The target is a DUF4176 domain-containing protein from the Terrabacteria group.

Target sequence: MMGENVKKETVDYLPLGSVVILKGGVQKVVVIARGLLSVATGKEGYFDYGGCLYPQGLVGDQILYFNHRDIVKVVFSGFHDDDDKMMVDNINQWYMESPYERTDVEKLVRERGAQDGGKLG

Starting binder sequence: VPGVEITIRVEDEDEDADYFRRIARAIVANFAGYPDPDDEDAVREAIIRLRKNPDGRYTITIDFFDKDGSLIAVLVKTMRRPR

Structure prediction before any mutation:
Amino acid sequence: MMGENVKKETVDYLPLGSVVILKGGVQKVVVIARGLLSVATGKEGYFDYGGCLYPQGLVGDQILYFNHRDIVKVVFSGFHDDDDKMMVDNINQWYMESPYERTDVEKLVRERGAQDGGKLG
Amino acid sequence: VPGVEITIRVEDEDEDADYFRRIARAIVANFAGYPDPDDEDAVREAIIRLRKNPDGRYTITIDFFDKDGSLIAVLVKTMRRPR
Repeated sequence: MMGENVKKETVDYLPLGSVVILKGGVQKVVVIARGLLSVATGKEGYFDYGGCLYPQGLVGDQILYFNHRDIVKVVFSGFHDDDDKMMVDNINQWYMESPYERTDVEKLVRERGAQDGGKLG
Repeated sequence: VPGVEITIRVEDEDEDADYFRRIARAIVANFAGYPDPDDEDAVREAIIRLRKNPDGRYTITIDFFDKDGSLIAVLVKTMRRPR
């Protein structure tokens, strides 16, 4: 059903090992996974990336889930070759054919932030 | 952490909950840093959820938000209390 609303889009995924800064001016993040399903927000949601904090690295089971649109700076772009290109194409193909949607930050915020009684309704 | 409003929700209060509250607050401090008061994109709110898993480990989930309430990232950590 192709409509006027939000459409699923492919992502020009950064290579694994890329170092980014997310919106918020926080610690550097190292990309260690791409194209993830997570229930961390209470329901299944697709995230573009999984990362670990720089310089600590992957400490135990600590994972940061985030989306491409929330990256504000690429400090370092990781290794990229034809294998990576094929993997990115495969990830995008799977996502576009899947029933899953990217986690909608604006919708999630609205459902949580209705403490002061936004629109009555 | 100055400038960051923290809410902690604990699913199962027990003798270890205070330890994990401290761990979670430290994670927020490290992630958010010391934001410039004028930085509009800085982390302004963190919501921490603590859940004890059936295997006895705790899962710490932290949602980080900007001043407009938009989600920046979700951090998930599972660990046991060290002895």

All structures here are computed, not measured, as is every judgment of whether a substitution strengthens, weakens or preserves binding.

## Round 1: Gly69, Leu71, Leu75

The binder receives p.Gly69Ser, p.Leu71Phe and p.Leu75Ile. Loop residues Gly69 and Leu71 respectively graze target Val109 and pack against Val105, while Leu75, in strand 4, rests on target Gln62 and Leu64.

The changes are predicted to hurt binding badly. No reliable complex emerges, so the contacts cannot explain the loss, and the starting sequence remains the working design.

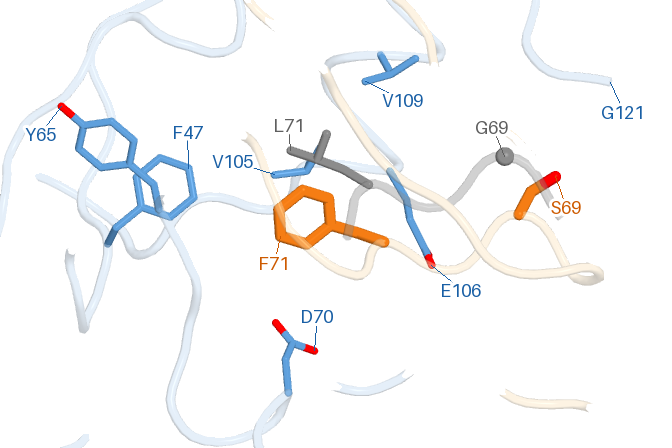
Substitutions p.Leu71Phe and p.Gly69Ser with target Val105 and Val109; old side chains are gray, new ones orange and target residues blue. Throughout, dashed lines are the polar contacts of just the one model drawn; a bond that most other predictions lack is treated as absent in the text.

## Round 2: Val43, Gly69, Ile72

Next come p.Val43Ala, p.Gly69Thr and p.Ile72Glu. Loop residues Val43 and Gly69 brush target Gly24 and Val109, respectively, and Ile72 in strand 4 lies against target Lys23.

This variant's predicted binding is far weaker than the working design's. Its placement is uncertain, but offering the lysine an acidic partner evidently does not rescue this combination.

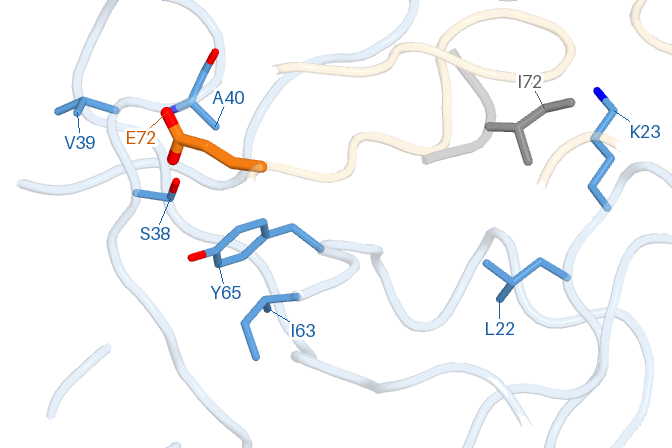
Substitution p.Ile72Glu, overlaid on the earlier design's pose, with target Leu22 and Lys23.

## Round 3: Gly33, Asp66, Ile72

This round combines p.Gly33His, p.Asp66Leu and p.Ile72Leu. Loop residue Gly33 has no steady partner. Asp66 in strand 3 and Ile72 both pack against target Lys23, Asp66 also forming a salt bridge.

The trio is predicted to make a far better binder and becomes the working design. Leu66 retains the packing without the salt bridge, Leu72 reaches target Lys23, Val26 and Asp70, and His33 finds no steady contact. Binder Phe31 gains a backbone hydrogen bond to target Gln27, while Tyr34 and Val43 settle onto target Gly25 and Val26. Closer nonpolar packing around this target loop may outweigh the lost charge pairing, though no substitution is isolated.

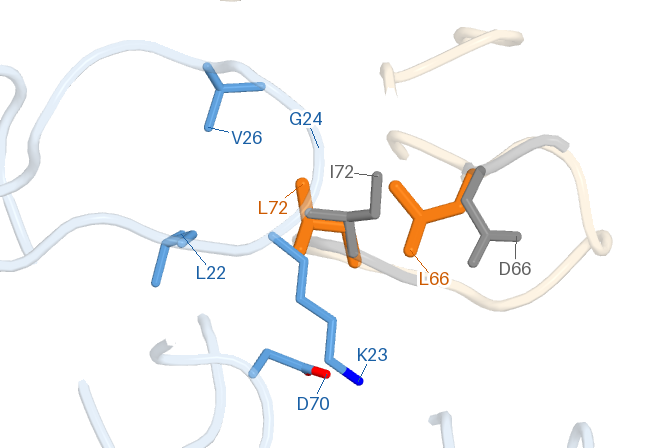
Substitutions p.Ile72Leu and p.Asp66Leu with target Lys23, Val26 and Asp70.

## Round 4: Asp41, Ala42, Val43

One binder loop takes p.Asp41Gln, p.Ala42Leu and p.Val43Ile. Asp41 and Ala42 skim target Gly24; Val43 makes a backbone hydrogen bond with it and packs against both it and Val26.

The predicted verdict is strongly unfavorable. Leu42 now packs on Gly24, but Gln41 and Ile43 only graze it, and binder Leu72 loses target Val26. The added bulk may unseat the loop.

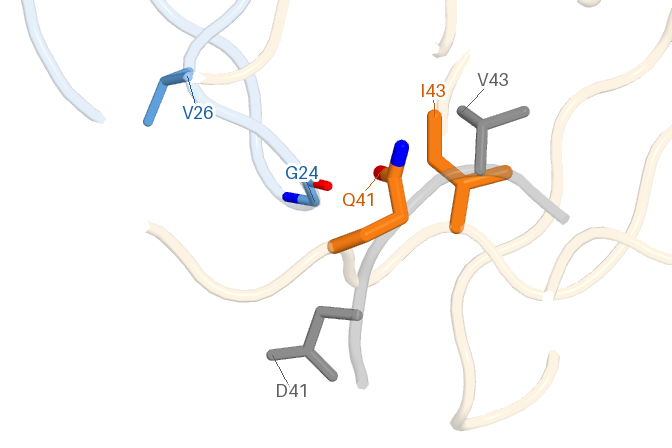
Substitutions p.Val43Ile and p.Asp41Gln with target Gly24 and Val26.

## Round 5: Ala42, Arg57, Thr61

The substitutions are p.Ala42Gly, p.Arg57Glu and p.Thr61Tyr. Ala42 brushes target Gly24; in strand 3, Arg57 has no steady partner and Thr61 rests on target Ala40.

The target should be bound about as well as before, so the working design stays. Tyr61 merely grazes target Val39, but binder Val74 takes over Ala40, and Arg49 shifts its hydrogen bond from the Ala40 backbone to that of Val39. These exchanges may roughly cancel.

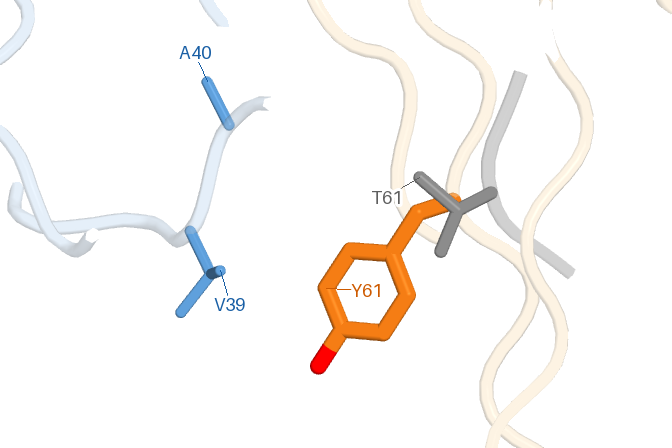
Substitution p.Thr61Tyr with target Val39 and Ala40.

## Round 6: Asp16, Leu66, Ser70

Here we have p.Asp16Glu, p.Leu66Asp and p.Ser70Arg. Leu66 packs against target Lys23, while Asp16 in helix 1 and Ser70 in a loop lack steady contacts.

The changes hurt predicted binding severely. The restored Asp66 hardly reaches Lys23, and binder Leu72 loses target Val26 and Asp70. Arg70 forms a salt bridge with target Asp70 but sits near target Lys23 and Arg69, so repulsion and looser packing may both contribute.

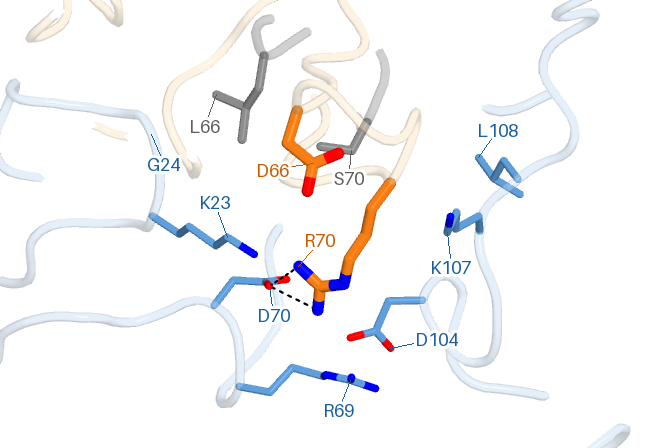
Substitutions p.Ser70Arg and p.Leu66Asp with target Lys23, Arg69 and Asp70.

## Round 7: Ile27, Thr61, Leu66

The binder takes p.Ile27His, p.Thr61Phe and p.Leu66Tyr. Ile27 in helix 1 grazes target Gln62, Thr61 contacts target Ala40, and Leu66 contacts target Lys23.

Modelled binding is much weaker than the working design's, with no trustworthy pose. Since round 5 tolerated a ring at 61, suspicion leans toward the other positions.

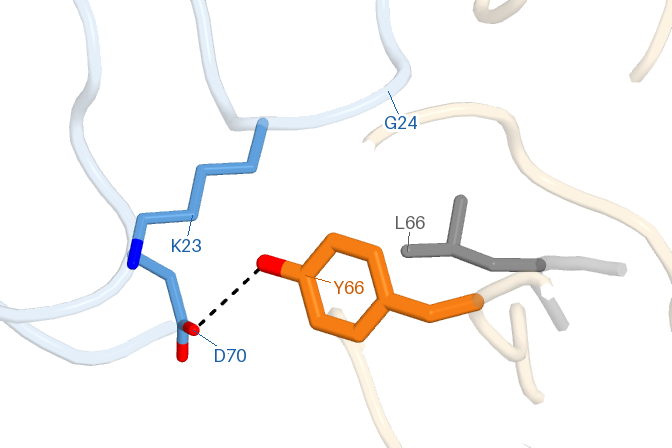
Substitution p.Leu66Tyr with target Lys23, Gly24 and Asp70.

## Round 8: Arg49, Leu71, Leu72

This round introduces p.Arg49Glu, p.Leu71Ile and p.Leu72Ile. Arg49 in strand 2 hydrogen-bonds to the target's Ala40 backbone. Leu71 skims target Asp70, Val105 and Leu108, and Leu72 packs against target Lys23, Val26 and Asp70.

The result is predicted to be a far poorer binder, without a dependable pose. Glutamate cannot donate arginine's hydrogen bond, which is one plausible cost.

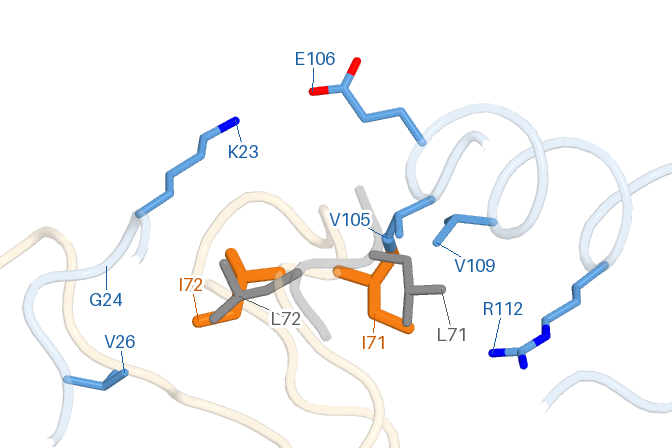
Substitutions p.Leu72Ile and p.Leu71Ile with target Lys23, Val26 and Val105.

## Round 9: Leu66, Leu72, Ala73

Aromatic rings enter through p.Leu66Tyr, p.Leu72Trp and p.Ala73Phe. Both leucines lie against target Lys23, Leu72 also meeting Val26 and Asp70; Ala73 in strand 4 sits on target Leu64.

The computed verdict is heavily unfavorable. No convincing complex forms, perhaps because the rings crowd a closely fitted surface.

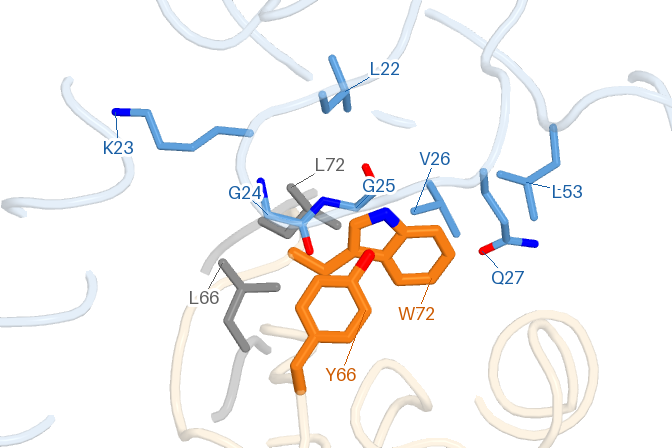
Substitutions p.Leu72Trp and p.Leu66Tyr with target Lys23 and Val26.

## Round 10: Tyr34, Val74, Thr78

Next are p.Tyr34Leu, p.Val74Ile and p.Thr78Arg. Loop residue Tyr34 covers target Gly25 and Val26. In strand 4, Val74 touches target Phe47 and pairs its backbone with target Tyr65, while Thr78's backbone hydrogen-bonds to target Asp61.

The target is expected to be held about equally well, and the working design stands. Leu34 keeps only Val26, Ile74 adds target Ala40 as binder Thr61 loses it, and Arg78 and Arg57 form salt bridges with Asp61. Strand pairing survives, and the exposed charge pairs may add little.

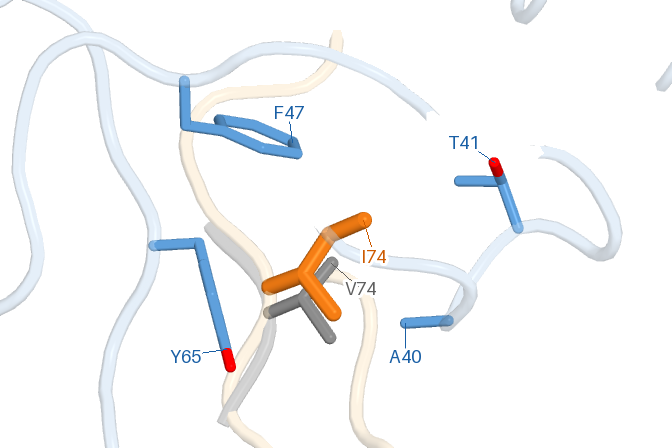
Substitution p.Val74Ile with target Ala40, Phe47 and Tyr65.

## Round 11: Tyr34, Leu72, Leu75

The substitutions are p.Tyr34Phe, p.Leu72Val and p.Leu75His. Tyr34 lies on target Gly25 and Val26, Leu72 on target Lys23, Val26 and Asp70, and Leu75 on target Gln62 and Leu64.

The changes are predicted to hurt binding greatly. His75 adds a hydrogen bond to Gln62, but Val72 no longer reaches Val26 and Phe34 only brushes it. Binder Phe31 and Val43 also lose their backbone bonds to the target loop, suggesting a loosened grip there.

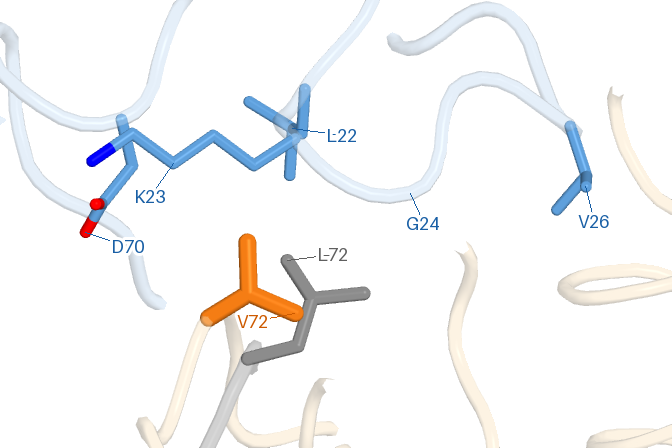
Substitution p.Leu72Val with target Lys23, Val26 and Asp70.

## Round 12: Phe31, Arg49, Leu71

Now come p.Phe31Met, p.Arg49Leu and p.Leu71Glu. Phe31 in helix 1 packs against target Val26, Leu53 and Leu64 and bonds through its backbone to Gln27. Arg49 bonds to the target's Ala40 backbone, and Leu71 skims target Asp70, Val105 and Leu108.

Predicted binding falls far below the working design's. Met31 keeps the packing but not the backbone bond, Leu49 has no steady contact, and Glu71 makes only glancing ones. Binder Val43 and Leu72 leave target Val26, so the cost is probably shared.

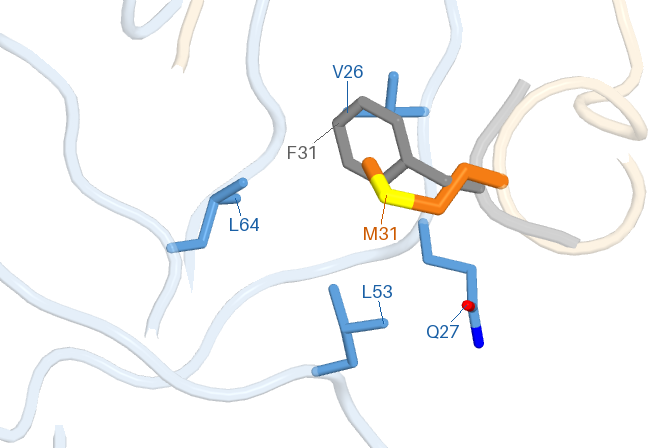
Substitution p.Phe31Met, with the old binder overlaid on the new pose, and target Val26, Leu53 and Leu64.

## Round 13: Phe31, Pro35, Arg49

This round tries p.Phe31Lys, p.Pro35Phe and p.Arg49Gly. Phe31 occupies the target's Val26, Leu53 and Leu64 patch, loop residue Pro35 has no steady partner, and Arg49 bonds to target Ala40.

The set is predicted to leave a much poorer binder that cannot be placed reliably. A charged lysine would likely suit that hydrophobic patch badly, and glycine removes the arginine's hydrogen-bond donor.

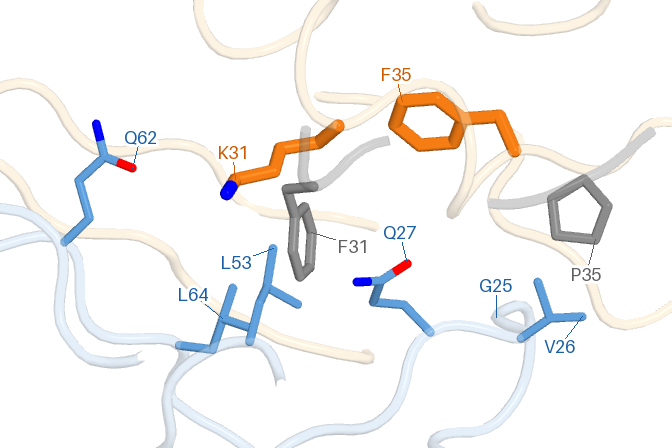
Substitutions p.Phe31Lys and p.Pro35Phe with target Val26, Leu53 and Leu64.

## Round 14: Ile27, His33, Lys77

The binder receives p.Ile27Met, p.His33Gly and p.Lys77Ile. Ile27 grazes target Gln62, and His33 has no steady contact. Lys77 in strand 4 packs on Gln62 and hydrogen-bonds to the target's Val59 backbone.

The modelled verdict is sharply unfavorable. Met27 still grazes Gln62, and Ile77 keeps the packing without the hydrogen bond. Binder Phe31 and Val43 lose their backbone bonds to the target, possibly because Gly33 makes the intervening loop more flexible.

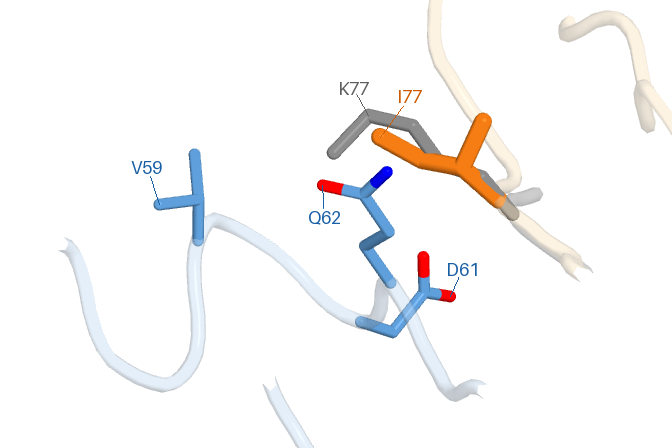
Substitution p.Lys77Ile with target Val59 and Gln62.

## Round 15: Phe31, Tyr34, Val43

The substitutions p.Phe31Leu, p.Tyr34His and p.Val43Tyr all replace residues touching target Val26. Phe31 also meets target Gln27, Leu53 and Leu64, Tyr34 meets Gly25, and Val43 meets Gly24.

The target is expected to be bound far less well. Leu31 retains only Leu53, His34 moves to Gln27, and Tyr43 holds only Gly24. Binder Leu72 also leaves Val26, and uncovering this valine probably contributes.

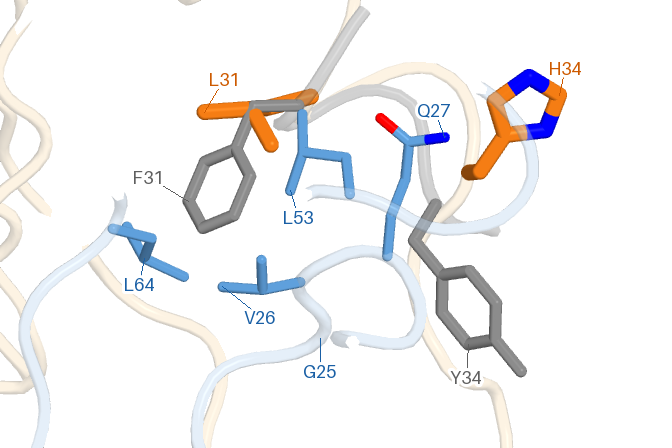
Substitutions p.Phe31Leu and p.Tyr34His with target Val26, Gln27, Leu53 and Leu64.

## Round 16: Asp41, Val43, Leu71

Here the binder takes p.Asp41Glu, p.Val43Ser and p.Leu71His. Asp41 brushes target Gly24, Val43 holds target Gly24 and Val26, and Leu71 skims target Asp70, Val105 and Leu108.

The changes do heavy damage to predicted binding. Losing nonpolar side chains may matter, but without a credible pose the cause stays open.

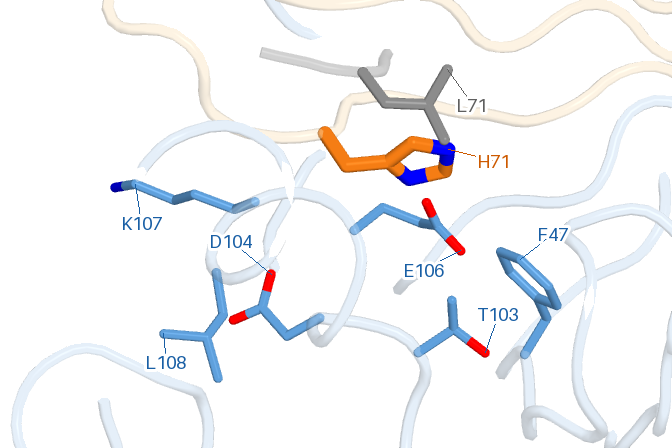
Substitution p.Leu71His with target Thr103 and Leu108.

## Round 17: Asn30, Ala32, Asp41

This round brings p.Asn30Gln, p.Ala32Met and p.Asp41Gln. Asn30 in helix 1 and loop residues Ala32 and Asp41 only graze target Gln27, Val26 and Gly24, respectively.

Predicted binding is stronger, and this variant becomes the working design. Met32 packs onto Val26, though binder Val43 leaves it and Tyr34 stops packing on target Gly25. Gln41 lies against target Lys23 and makes a backbone bond with Gly24, while Gln30's contacts stay light. The longer side chains probably enclose the target loop better. Gln41 also appeared in round 4, so any benefit seems to depend on its neighbors.

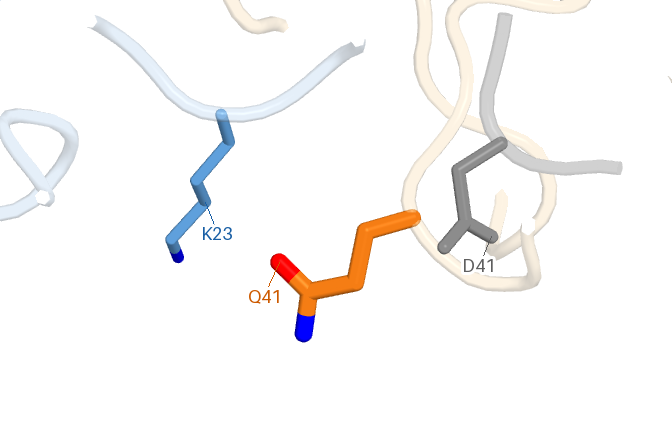
Substitution p.Asp41Gln with target Lys23.

## Round 18: Glu45, Arg49, Ala73

The substitutions are p.Glu45Arg, p.Arg49Glu and p.Ala73Tyr. Glu45 in strand 2 has no steady partner, Arg49 bonds to the target's Ala40 backbone, and Ala73 sits against target Leu64.

They are predicted to leave a far poorer binder, with no reliable pose. Crowding at 73 and the missing arginine are both plausible causes.

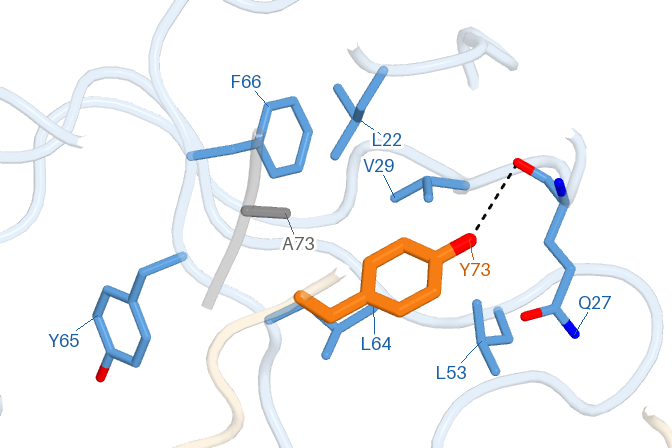
Substitution p.Ala73Tyr with target Leu53, Leu64 and Tyr65.

## What the predictions favor

The best design comes from round 17 and carries the substitutions of rounds 3 and 17. Its interface is confidently modelled, and its predicted binding is far better than at the start.

Final binder sequence: VPGVEITIRVEDEDEDADYFRRIARAIVAQFMHYPDPDDEQAVREAIIRLRKNPDGRYTITIDFFLKDGSLLAVLVKTMRRPR

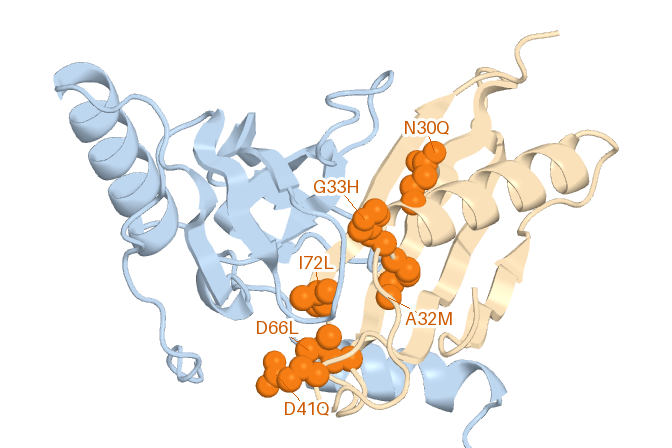
The final complex, with the target pale blue, the binder pale orange and side chains that differ from the start as orange spheres.

The predictions favor strand pairing through binder Val74 and Val76 with target Tyr65 and Ile63. Alongside, target Leu53 and Leu64 suit hydrophobic cover: Phe31 on both, with Leu75 and a small Ala73 on Leu64.

They also favor enclosing the target loop from Lys23 to Gln27. Binder Leu66, Leu72 and Gln41 pack around the lysine, and Phe31, Met32 and Leu72 cover Val26. Residues 31, 34, 41 and 43 supply backbone hydrogen bonds, with a compact valine preferred at 43. Toward the edges, Arg49 and Lys77 offer hydrogen-bond donors, and Leu71 rests on target Leu108.

Binder positions 34, 57, 61, 74 and 78 accept some change. The things to avoid appear to be aromatic rings at 66, 72 and 73, replacing Phe31, Arg49 or Leu71, and giving up packing on Val26 for a salt bridge. Because substitutions always came in groups, each single-position preference remains an inference.